# Swapping antibody residues against a Comamonas hemerythrin domain protein

Target, a hemerythrin domain-containing protein from Comamonas: MSAPSASALLQQQHEDIDFGVQGAMDGSSDQVELARSLELLRTHLYLEEAVLFPALEGSVGLSIMVMEREHGLMWPLMESLAQACREGAKLETMQDALDELFGLLQLHNPKEEQILYSVADDHAGLAEALAAAQVPEGWACKAVVRSRG

Starting antibody Fv: VH: EVQLQESGPSLVKPSQTLSLTCSVTGDSVTNYPWSWIRKFPGNKLEYMGYIDDDGDTYYHPSLKSRISITRDTSKNQYYLQLNSVTTEDTATYYCARGYSLYWGQGTSVTVSS VL: DIVLTQSPATLSVTPGDSVSLSCRASQSVGFRLHWYQQKSHESPRLLIKYINIRESGIPSRFSGSGSGTDFTLSINSVETEDFGMYFCQQRYKNQITFGGGTKLEIK

Structure prediction before any mutation:
Amino acid sequence: MSAPSASALLQQQHEDIDFGVQGAMDGSSDQVELARSLELLRTHLYLEEAVLFPALEGSVGLSIMVMEREHGLMWPLMESLAQACREGAKLETMQDALDELFGLLQLHNPKEEQILYSVADDHAGLAEALAAAQVPEGWACKAVVRSRG
Amino acid sequence: EVQLQESGPSLVKPSQTLSLTCSVTGDSVTNYPWSWIRKFPGNKLEYMGYIDDDGDTYYHPSLKSRISITRDTSKNQYYLQLNSVTTEDTATYYCARGYSLYWGQGTSVTVSS
Amino acid sequence: DIVLTQSPATLSVTPGDSVSLSCRASQSVGFRLHWYQQKSHESPRLLIKYINIRESGIPSRFSGSGSGTDFTLSINSVETEDFGMYFCQQRYKNQITFGGGTKLEIK
């Protein structure tokens, strides 16, 4: 059984995140499951910005800039939802933020899959680097770090 | 394998109270919201309301003055009461799990003198 | 309340035809627009969720599209098992309403 390619790994994460957000939206899961999906989203954004995007910047650099900007739009929603989960808030109170995050994901994810993931497997060692990476303590996406400073 | 089964009278007289039971197996009525929906002759669907995991209720505004949704967690059942029925309440009544709705089989209720 | 208007009320087709069913909302419902199928003597079944996501087990001939207030369910090459009622449903801010339905029947 072979390890997944870079594109397969990242696309599976998109599907898992979407499924978890949908479960919170439709009442089929709880805030513990939502928190796990949000943590996967945080990890996913790190893998893209620290590992994937640097490997691809020579070929699809303009698309990477758009993706980074869109990560910045998602980040406050992701953090607000994660905080609500830690506070034990009811999913009913999170629905406006979930709608907004889901909408951003539906616009964002196909662009990454079509433009970036389609060429990711051309880069030797990328799948292994993605699988090995660990999110540093206190990491935030590039767009958010830029806005702080 | 969640199963929902509606039960109650098939005939109710005008001005009486319609009472229906939804029996749930394979899941707990303390998990997820649980809904009542009805389908009129002519295939119009109306969402009636729900009871959530905490026991709080929501009712459609047009029904609010005469509807009650309750539950009995020891029996794993929830209930619809609709007061002061008229012939316009003749419908097939469904119970359903969640907001994305997993539907029961439905029970036909006729309101007639 | 958000009103969902489905058209046409009845659509008569021959198996093999491709069809589109319309659902219009009185205000934006975001992504919370779903499609259900109900065949004779059966309970409604979820076909398409969140505008365009097929539920598991639903054939690829069914697809959803639209945005804002205008939504479409498409069936490519209708099969005899597809005849029945089709309803759209919205769940904006946990208030659920249904469209009036479209009956798909054999010509």

The site spans two stretches of the target, Q22 to R36 and K90 to Q106, and is helical apart from loop residues G27 to D30 and K90. Numbering is sequential along each chain. Antibody residues are marked heavy or light; all others are the target's.

All structures and binding effects here are computed, not measured. Each design modifies the template, the best design so far.

## Design 1

Heavy D53N replaces a CDR-H2 aspartate near the like-charged E92, and heavy L101M a CDR-H3 leucine without steady target contact. In what direction, if any, would they move predicted binding?

Prediction: Upward, and both enter the template. Heavy N53 makes no steady contact, while heavy M101 packs on D26. Reduced repulsion, added packing or both could be responsible.

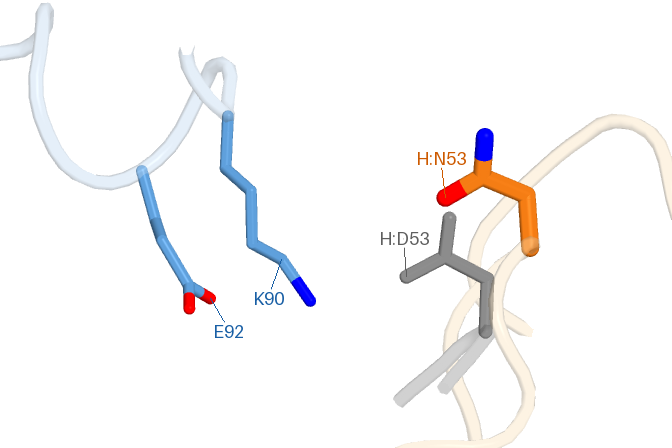
Heavy D53N near K90 and E92, with the old side chain gray, the new one orange and target residues blue. Each close-up shows one of several predicted models, with close polar atoms joined by dashes; the text counts only contacts that most of the models share.

## Design 2

Heavy Y32G removes a CDR-H1 ring resting on G27, S28 and S29. Will it let the modelled binder engage more strongly?

Prediction: Yes, more strongly, so the swap is kept. Heavy G32 has no steady contact, but heavy Y99 now reaches M25. Losing the bulky ring may help the loops settle against the target.

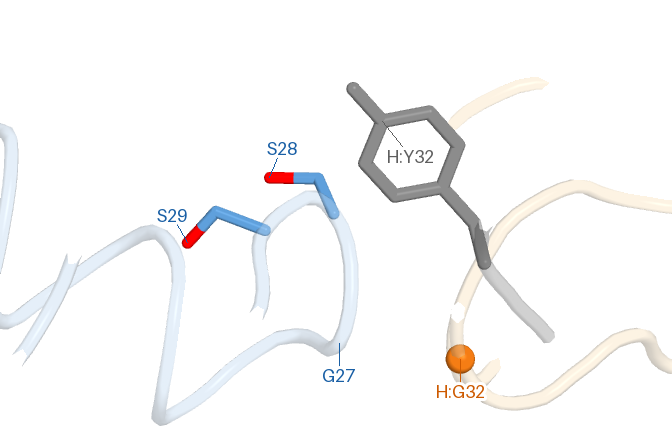
Heavy Y32G beside G27, S28 and S29.

## Design 3

Heavy P33Y replaces a CDR-H1 proline lying against G27, and light N94F a CDR-L3 asparagine grazing E92. True or false: together they change predicted binding very little.

Prediction: True, so the template stands. Heavy Y33 packs on G27 and L91 and hydrogen-bonds to their backbones and to E92. Light F94 also packs on E92. The contacts do not explain why this brings no gain.

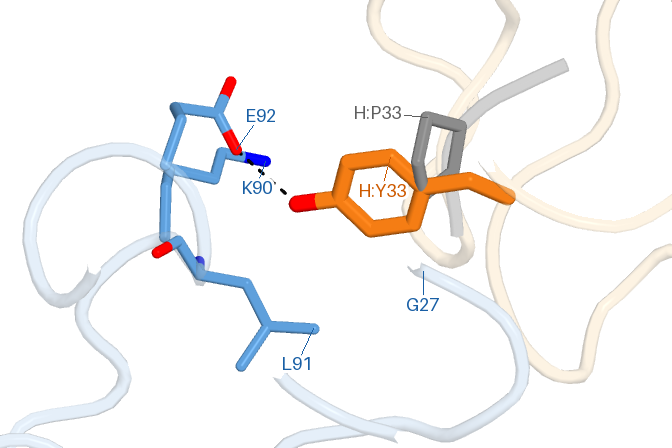
Heavy P33Y with G27, K90, L91 and E92.

## Design 4

Light R32H alters a CDR-L1 arginine that packs on M25 and D99, hydrogen-bonds to Q95 and the M25 backbone, and forms a salt bridge with D99. Which way, if any, would predicted binding move?

Prediction: Sharply downward; the swap is dropped. Light H32 keeps only packing and a hydrogen bond with D99. Shorter and mostly neutral, histidine probably cannot tie the two target stretches together as arginine does.

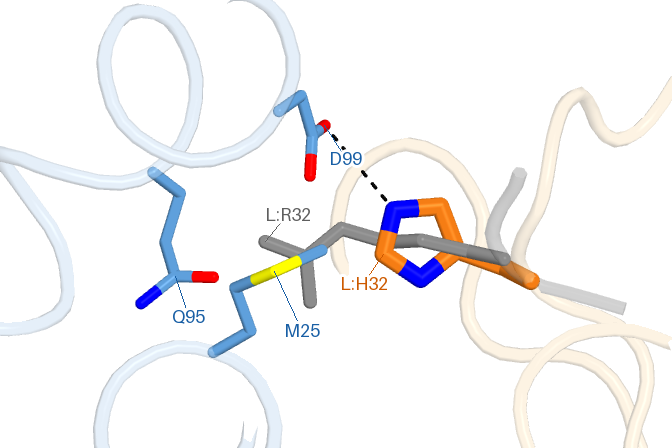
Light R32H with M25, Q95 and D99.

## Design 5

Heavy Y99L replaces a CDR-H3 tyrosine that covers M25, D26 and G27 and shares a backbone hydrogen bond with D26. Will the modelled binder engage more strongly?

Prediction: No, far less strongly, and the template is unchanged. Heavy L99 only brushes D26, heavy R97 loses S28, and heavy M101 loses D26. In this template, the ring seems to hold the whole loop in place.

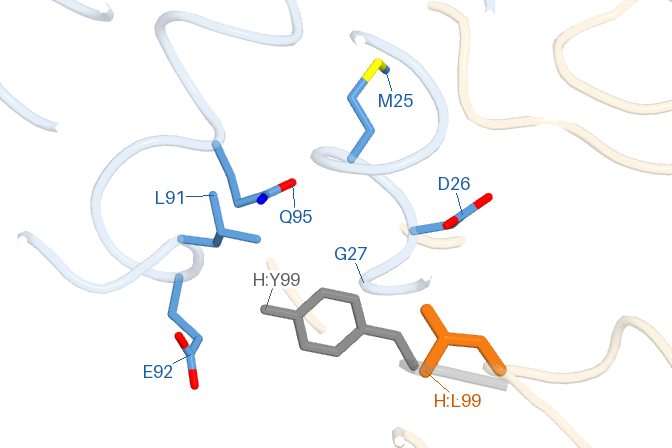
Heavy Y99L with M25 to G27, L91, E92 and Q95.

## Design 6

Heavy Y99F removes that same tyrosine's hydroxyl. Light Y50L replaces a CDR-L2 ring that packs on Q22, M25 and F102 and hydrogen-bonds to the Q22 and D26 backbones. True or false: predicted binding changes very little.

Prediction: False; it deteriorates greatly, and neither swap is kept. No reliable pose emerges. Leucine's inability to make those side-chain hydrogen bonds may matter, but the two effects cannot be separated.

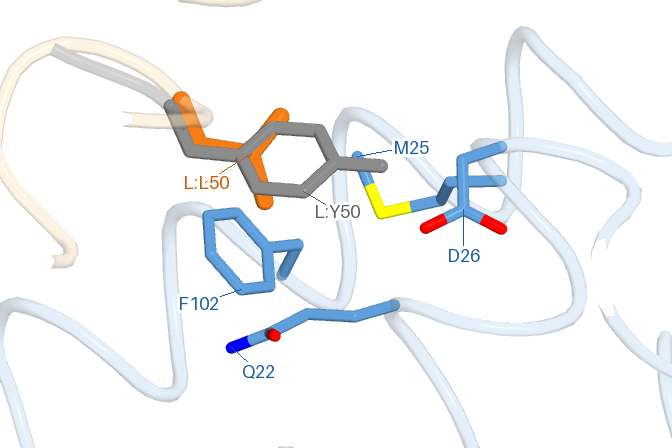
Light Y50L, laid onto the earlier pose, with Q22, M25, D26 and F102.

## Design 7

Heavy D52E lengthens a CDR-H2 acid that pairs with K90 and lies near E92. In what direction, if any, would it move predicted binding?

Prediction: It stays about level, and aspartate remains. Heavy E52 loses the salt bridge and still sits near E92, suggesting that this bridge contributes little.

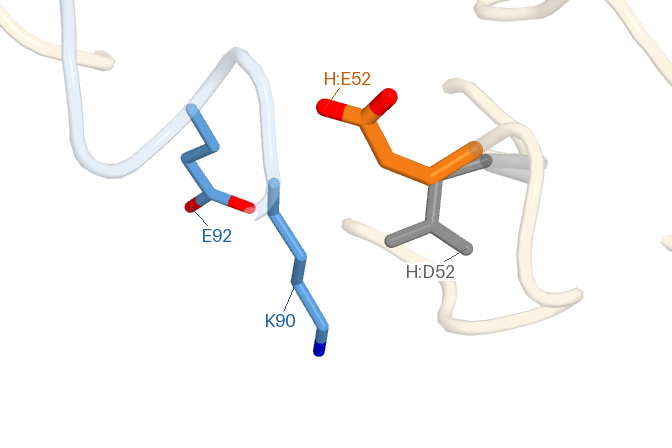
Heavy D52E near K90 and E92.

## Design 8

Heavy D54E lengthens another CDR-H2 acid, which packs on K90 and forms a salt bridge with it. Will the modelled binder engage more strongly?

Prediction: No, about as strongly, so the template stands. Heavy E54 preserves both interactions, presumably because the flexible lysine accommodates either length.

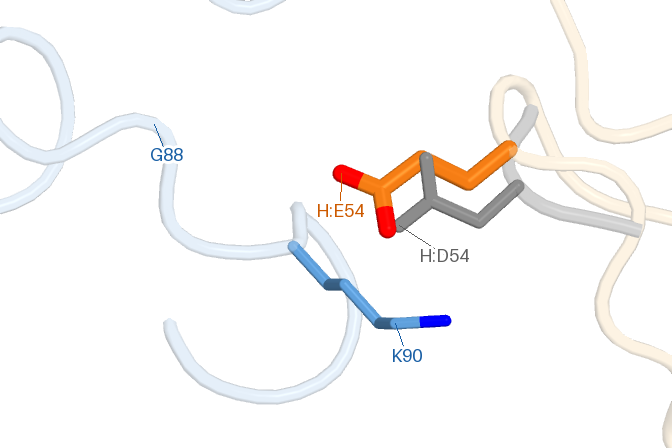
Heavy D54E near G88 and K90.

## Design 9

Heavy P33Y and heavy Y99L now come together, replacing the proline on G27 and the tyrosine over M25 to G27. True or false: predicted binding changes very little.

Prediction: False; it improves, and both join the template. Heavy Y33 packs on G27 and L91 and bonds backbone to backbone with G27. Heavy L99 keeps its packing and backbone bond with D26. Since heavy Y99L alone fares badly, the new ring apparently compensates for the old one, perhaps occupying space it vacates.

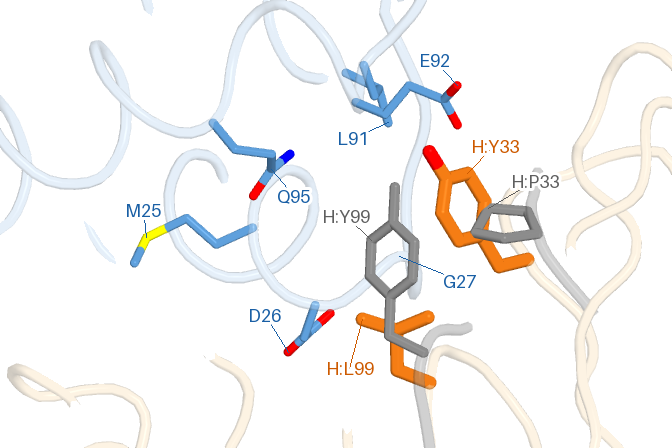
Heavy Y99L and P33Y with M25 to G27, L91, E92 and Q95.

## Design 10

Light R32E reverses the charge of the residue linking M25, Q95 and D99. Which way, if any, would predicted binding move?

Prediction: Steeply downward; arginine stays. The model finds no dependable pose. Glutamate would likely repel D99, and it cannot donate arginine's hydrogen bonds.

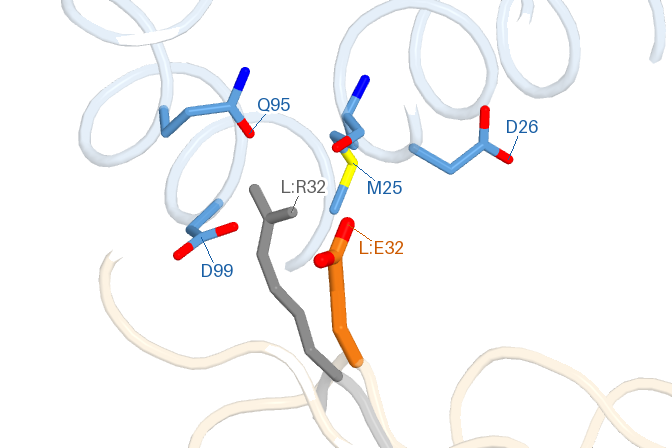
Light R32E, laid onto the earlier pose, with M25, D26, Q95 and D99.

## Design 11

Heavy N31R replaces a CDR-H1 asparagine that just reaches D30. Will the modelled binder engage more strongly?

Prediction: Yes, more strongly, and this becomes the template. Heavy R31 forms salt bridges with D30 and E33. A positive charge plausibly suits this acidic patch.

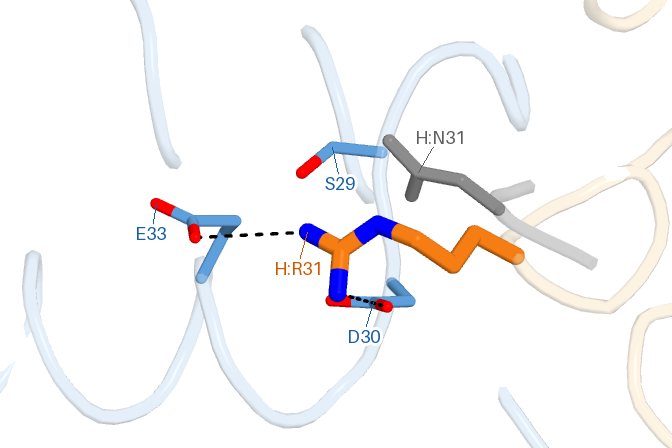
Heavy N31R with S29, D30 and E33.

## Design 12

Light N94F returns alone, replacing an asparagine that now hydrogen-bonds to E92. True or false: predicted binding changes very little.

Prediction: False; it improves, and the swap is kept. Light F94 packs on M25, L91, E92 and Q95. Heavy Y50 gains a hydrogen bond to E92 and the heavy G32 backbone one to D30, though heavy R31 loses its D30 bridge. The ring probably fills a partly hydrophobic hollow, which it does not in design 3, where heavy Y99 is still present.

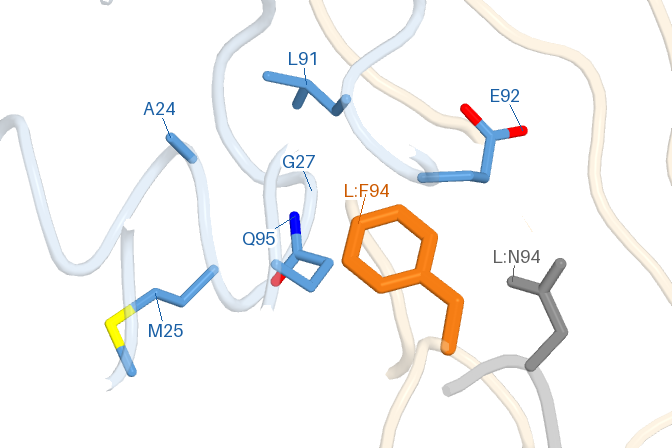
Light N94F, with the old binder laid onto the new pose, near A24, M25, G27, L91, E92 and Q95.

## Design 13

Heavy Y50R replaces a CDR-H2 tyrosine that packs on and hydrogen-bonds to E92. Light R32T shortens the arginine holding M25, Q95 and D99. In what direction, if any, would they move predicted binding?

Prediction: It stays roughly put, and neither is adopted. Light T32 only grazes D99, but heavy R50 forms a salt bridge with E92. New hydrogen bonds also join light Y92 to D96 and the light F31 backbone to D99. These gains may offset losing the arginine.

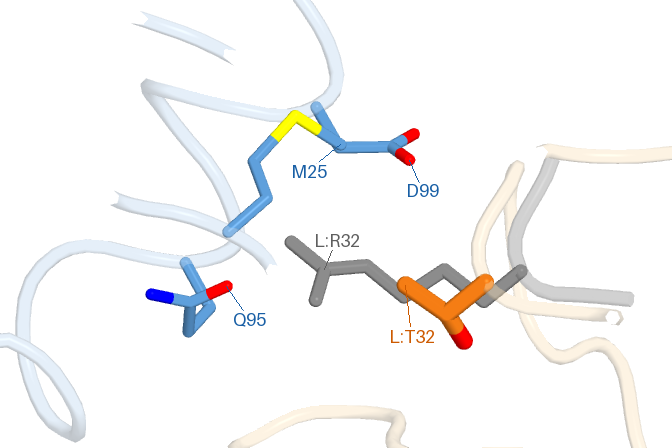
Light R32T with M25, Q95 and D99.

## Design 14

Heavy Y33E replaces the ring that lies on G27, L91 and E92 and hydrogen-bonds to E92. Will the modelled binder engage more strongly?

Prediction: No, much less strongly; tyrosine stays. Heavy E33 retains packing and the backbone bond with G27 but loses L91 and E92. An acid likely suits neither the hydrophobic leucine nor the like-charged glutamate.

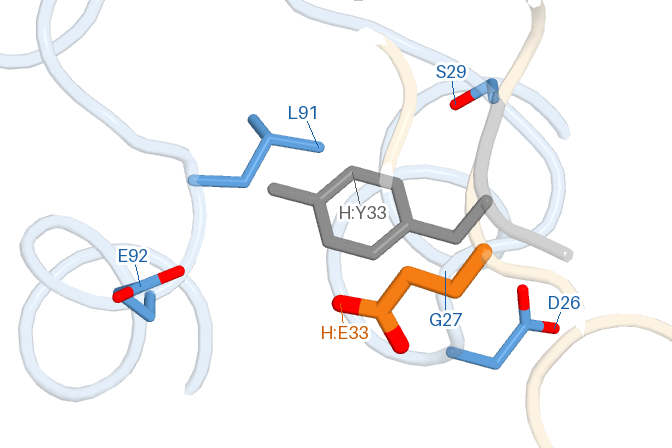
Heavy Y33E with D26, G27, S29, L91 and E92.

## Design 15

Heavy G98N adds a side chain where CDR-H3 skims D26 to S28, and light R32N replaces the arginine spanning M25, Q95 and D99. True or false: predicted binding changes very little.

Prediction: False; it deteriorates, and both are discarded. Heavy N98 packs on S28, light N32 only brushes the arginine's partners, and CDR-H1 loses contacts with D30, E33 and L91. Uncompensated loss of the arginine is a plausible cause, though either swap could contribute.

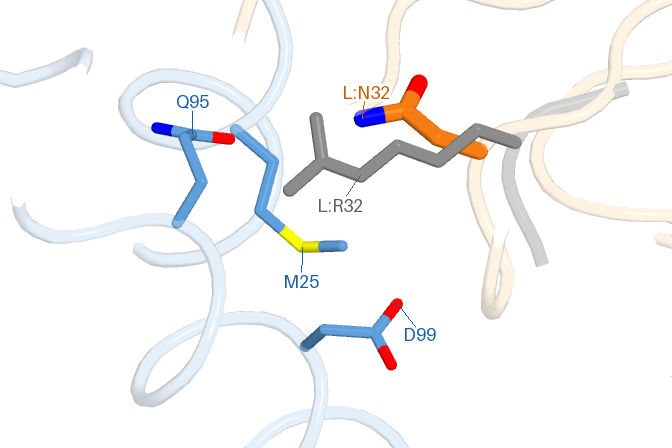
Light R32N with M25, Q95 and D99.

## Design 16

Heavy R31K exchanges the arginine paired with E33 for lysine. Which way, if any, would predicted binding move?

Prediction: Neither way appreciably, so arginine remains. Heavy K31 loses the bridge and just reaches D30. A nearby positive charge may matter more than any particular pairing.

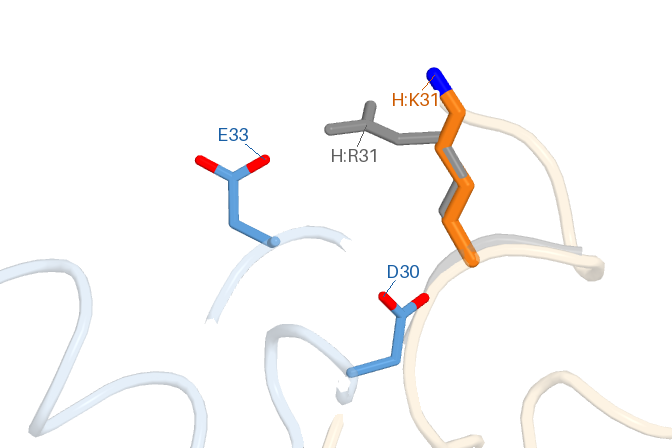
Heavy R31K with D30 and E33.

## Design 17

Light R91N shortens a CDR-L3 arginine that by now hardly reaches D26. Will the modelled binder engage more strongly?

Prediction: Yes, more strongly, and the swap is kept. Light N91 only skims M25 and D26, while light Y50 gains packing on D26. Removing a bulky, poorly paired charge may ease the fit, though the contacts explain little.

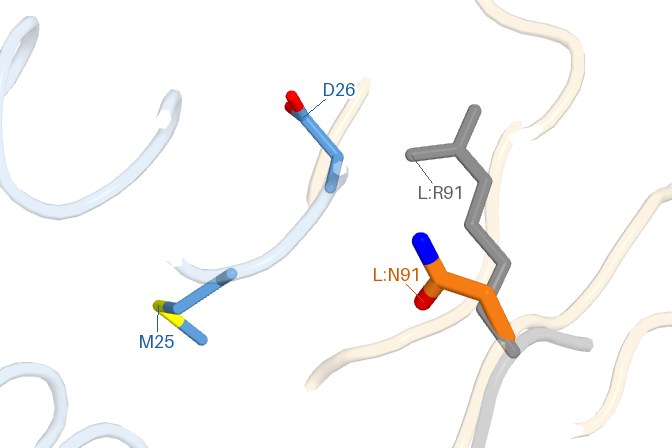
Light R91N with M25 and D26.

## What the target wants

Design 17 is the best overall, with a confidently modelled interface and far better predicted binding than the start. It carries heavy N31R, Y32G, P33Y, D53N, Y99L and L101M, and light N94F and R91N.

Final sequence: VH: EVQLQESGPSLVKPSQTLSLTCSVTGDSVTRGYWSWIRKFPGNKLEYMGYIDNDGDTYYHPSLKSRISITRDTSKNQYYLQLNSVTTEDTATYYCARGLSMYWGQGTSVTVSS VL: DIVLTQSPATLSVTPGDSVSLSCRASQSVGFRLHWYQQKSHESPRLLIKYINIRESGIPSRFSGSGSGTDFTLSINSVETEDFGMYFCQQNYKFQITFGGGTKLEIK

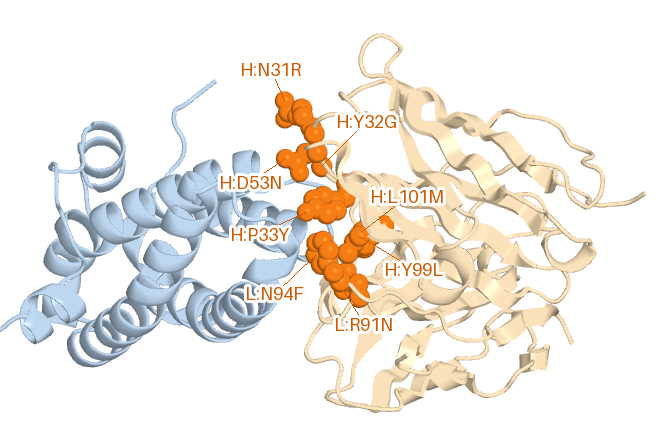
The final complex, with the target pale blue, the binder pale orange and changed side chains as orange spheres.

The predictions favor aromatic rings at heavy 33 and light 94, covering M25, G27, L91 and E92. They support leucine at heavy 99, backbone-bonded to D26, when heavy Y33 accompanies it. Light 32 is best left as arginine, linking M25, Q95 and D99; its loss is tolerated only as threonine alongside heavy Y50R. Light Y50 covers Q22, M25, D26 and F102, though it is never swapped alone.

Around that core, the predictions favor a positive charge at heavy 31 near D30 and E33, glycine at heavy 32 and asparagine at light 91. Heavy N53 and M101 are supported as a pair, and either acid serves at heavy 52 and 54 near K90. They argue against glutamate at heavy 33 or light 32, histidine at light 32, and removing the heavy 99 ring with nothing to take its place.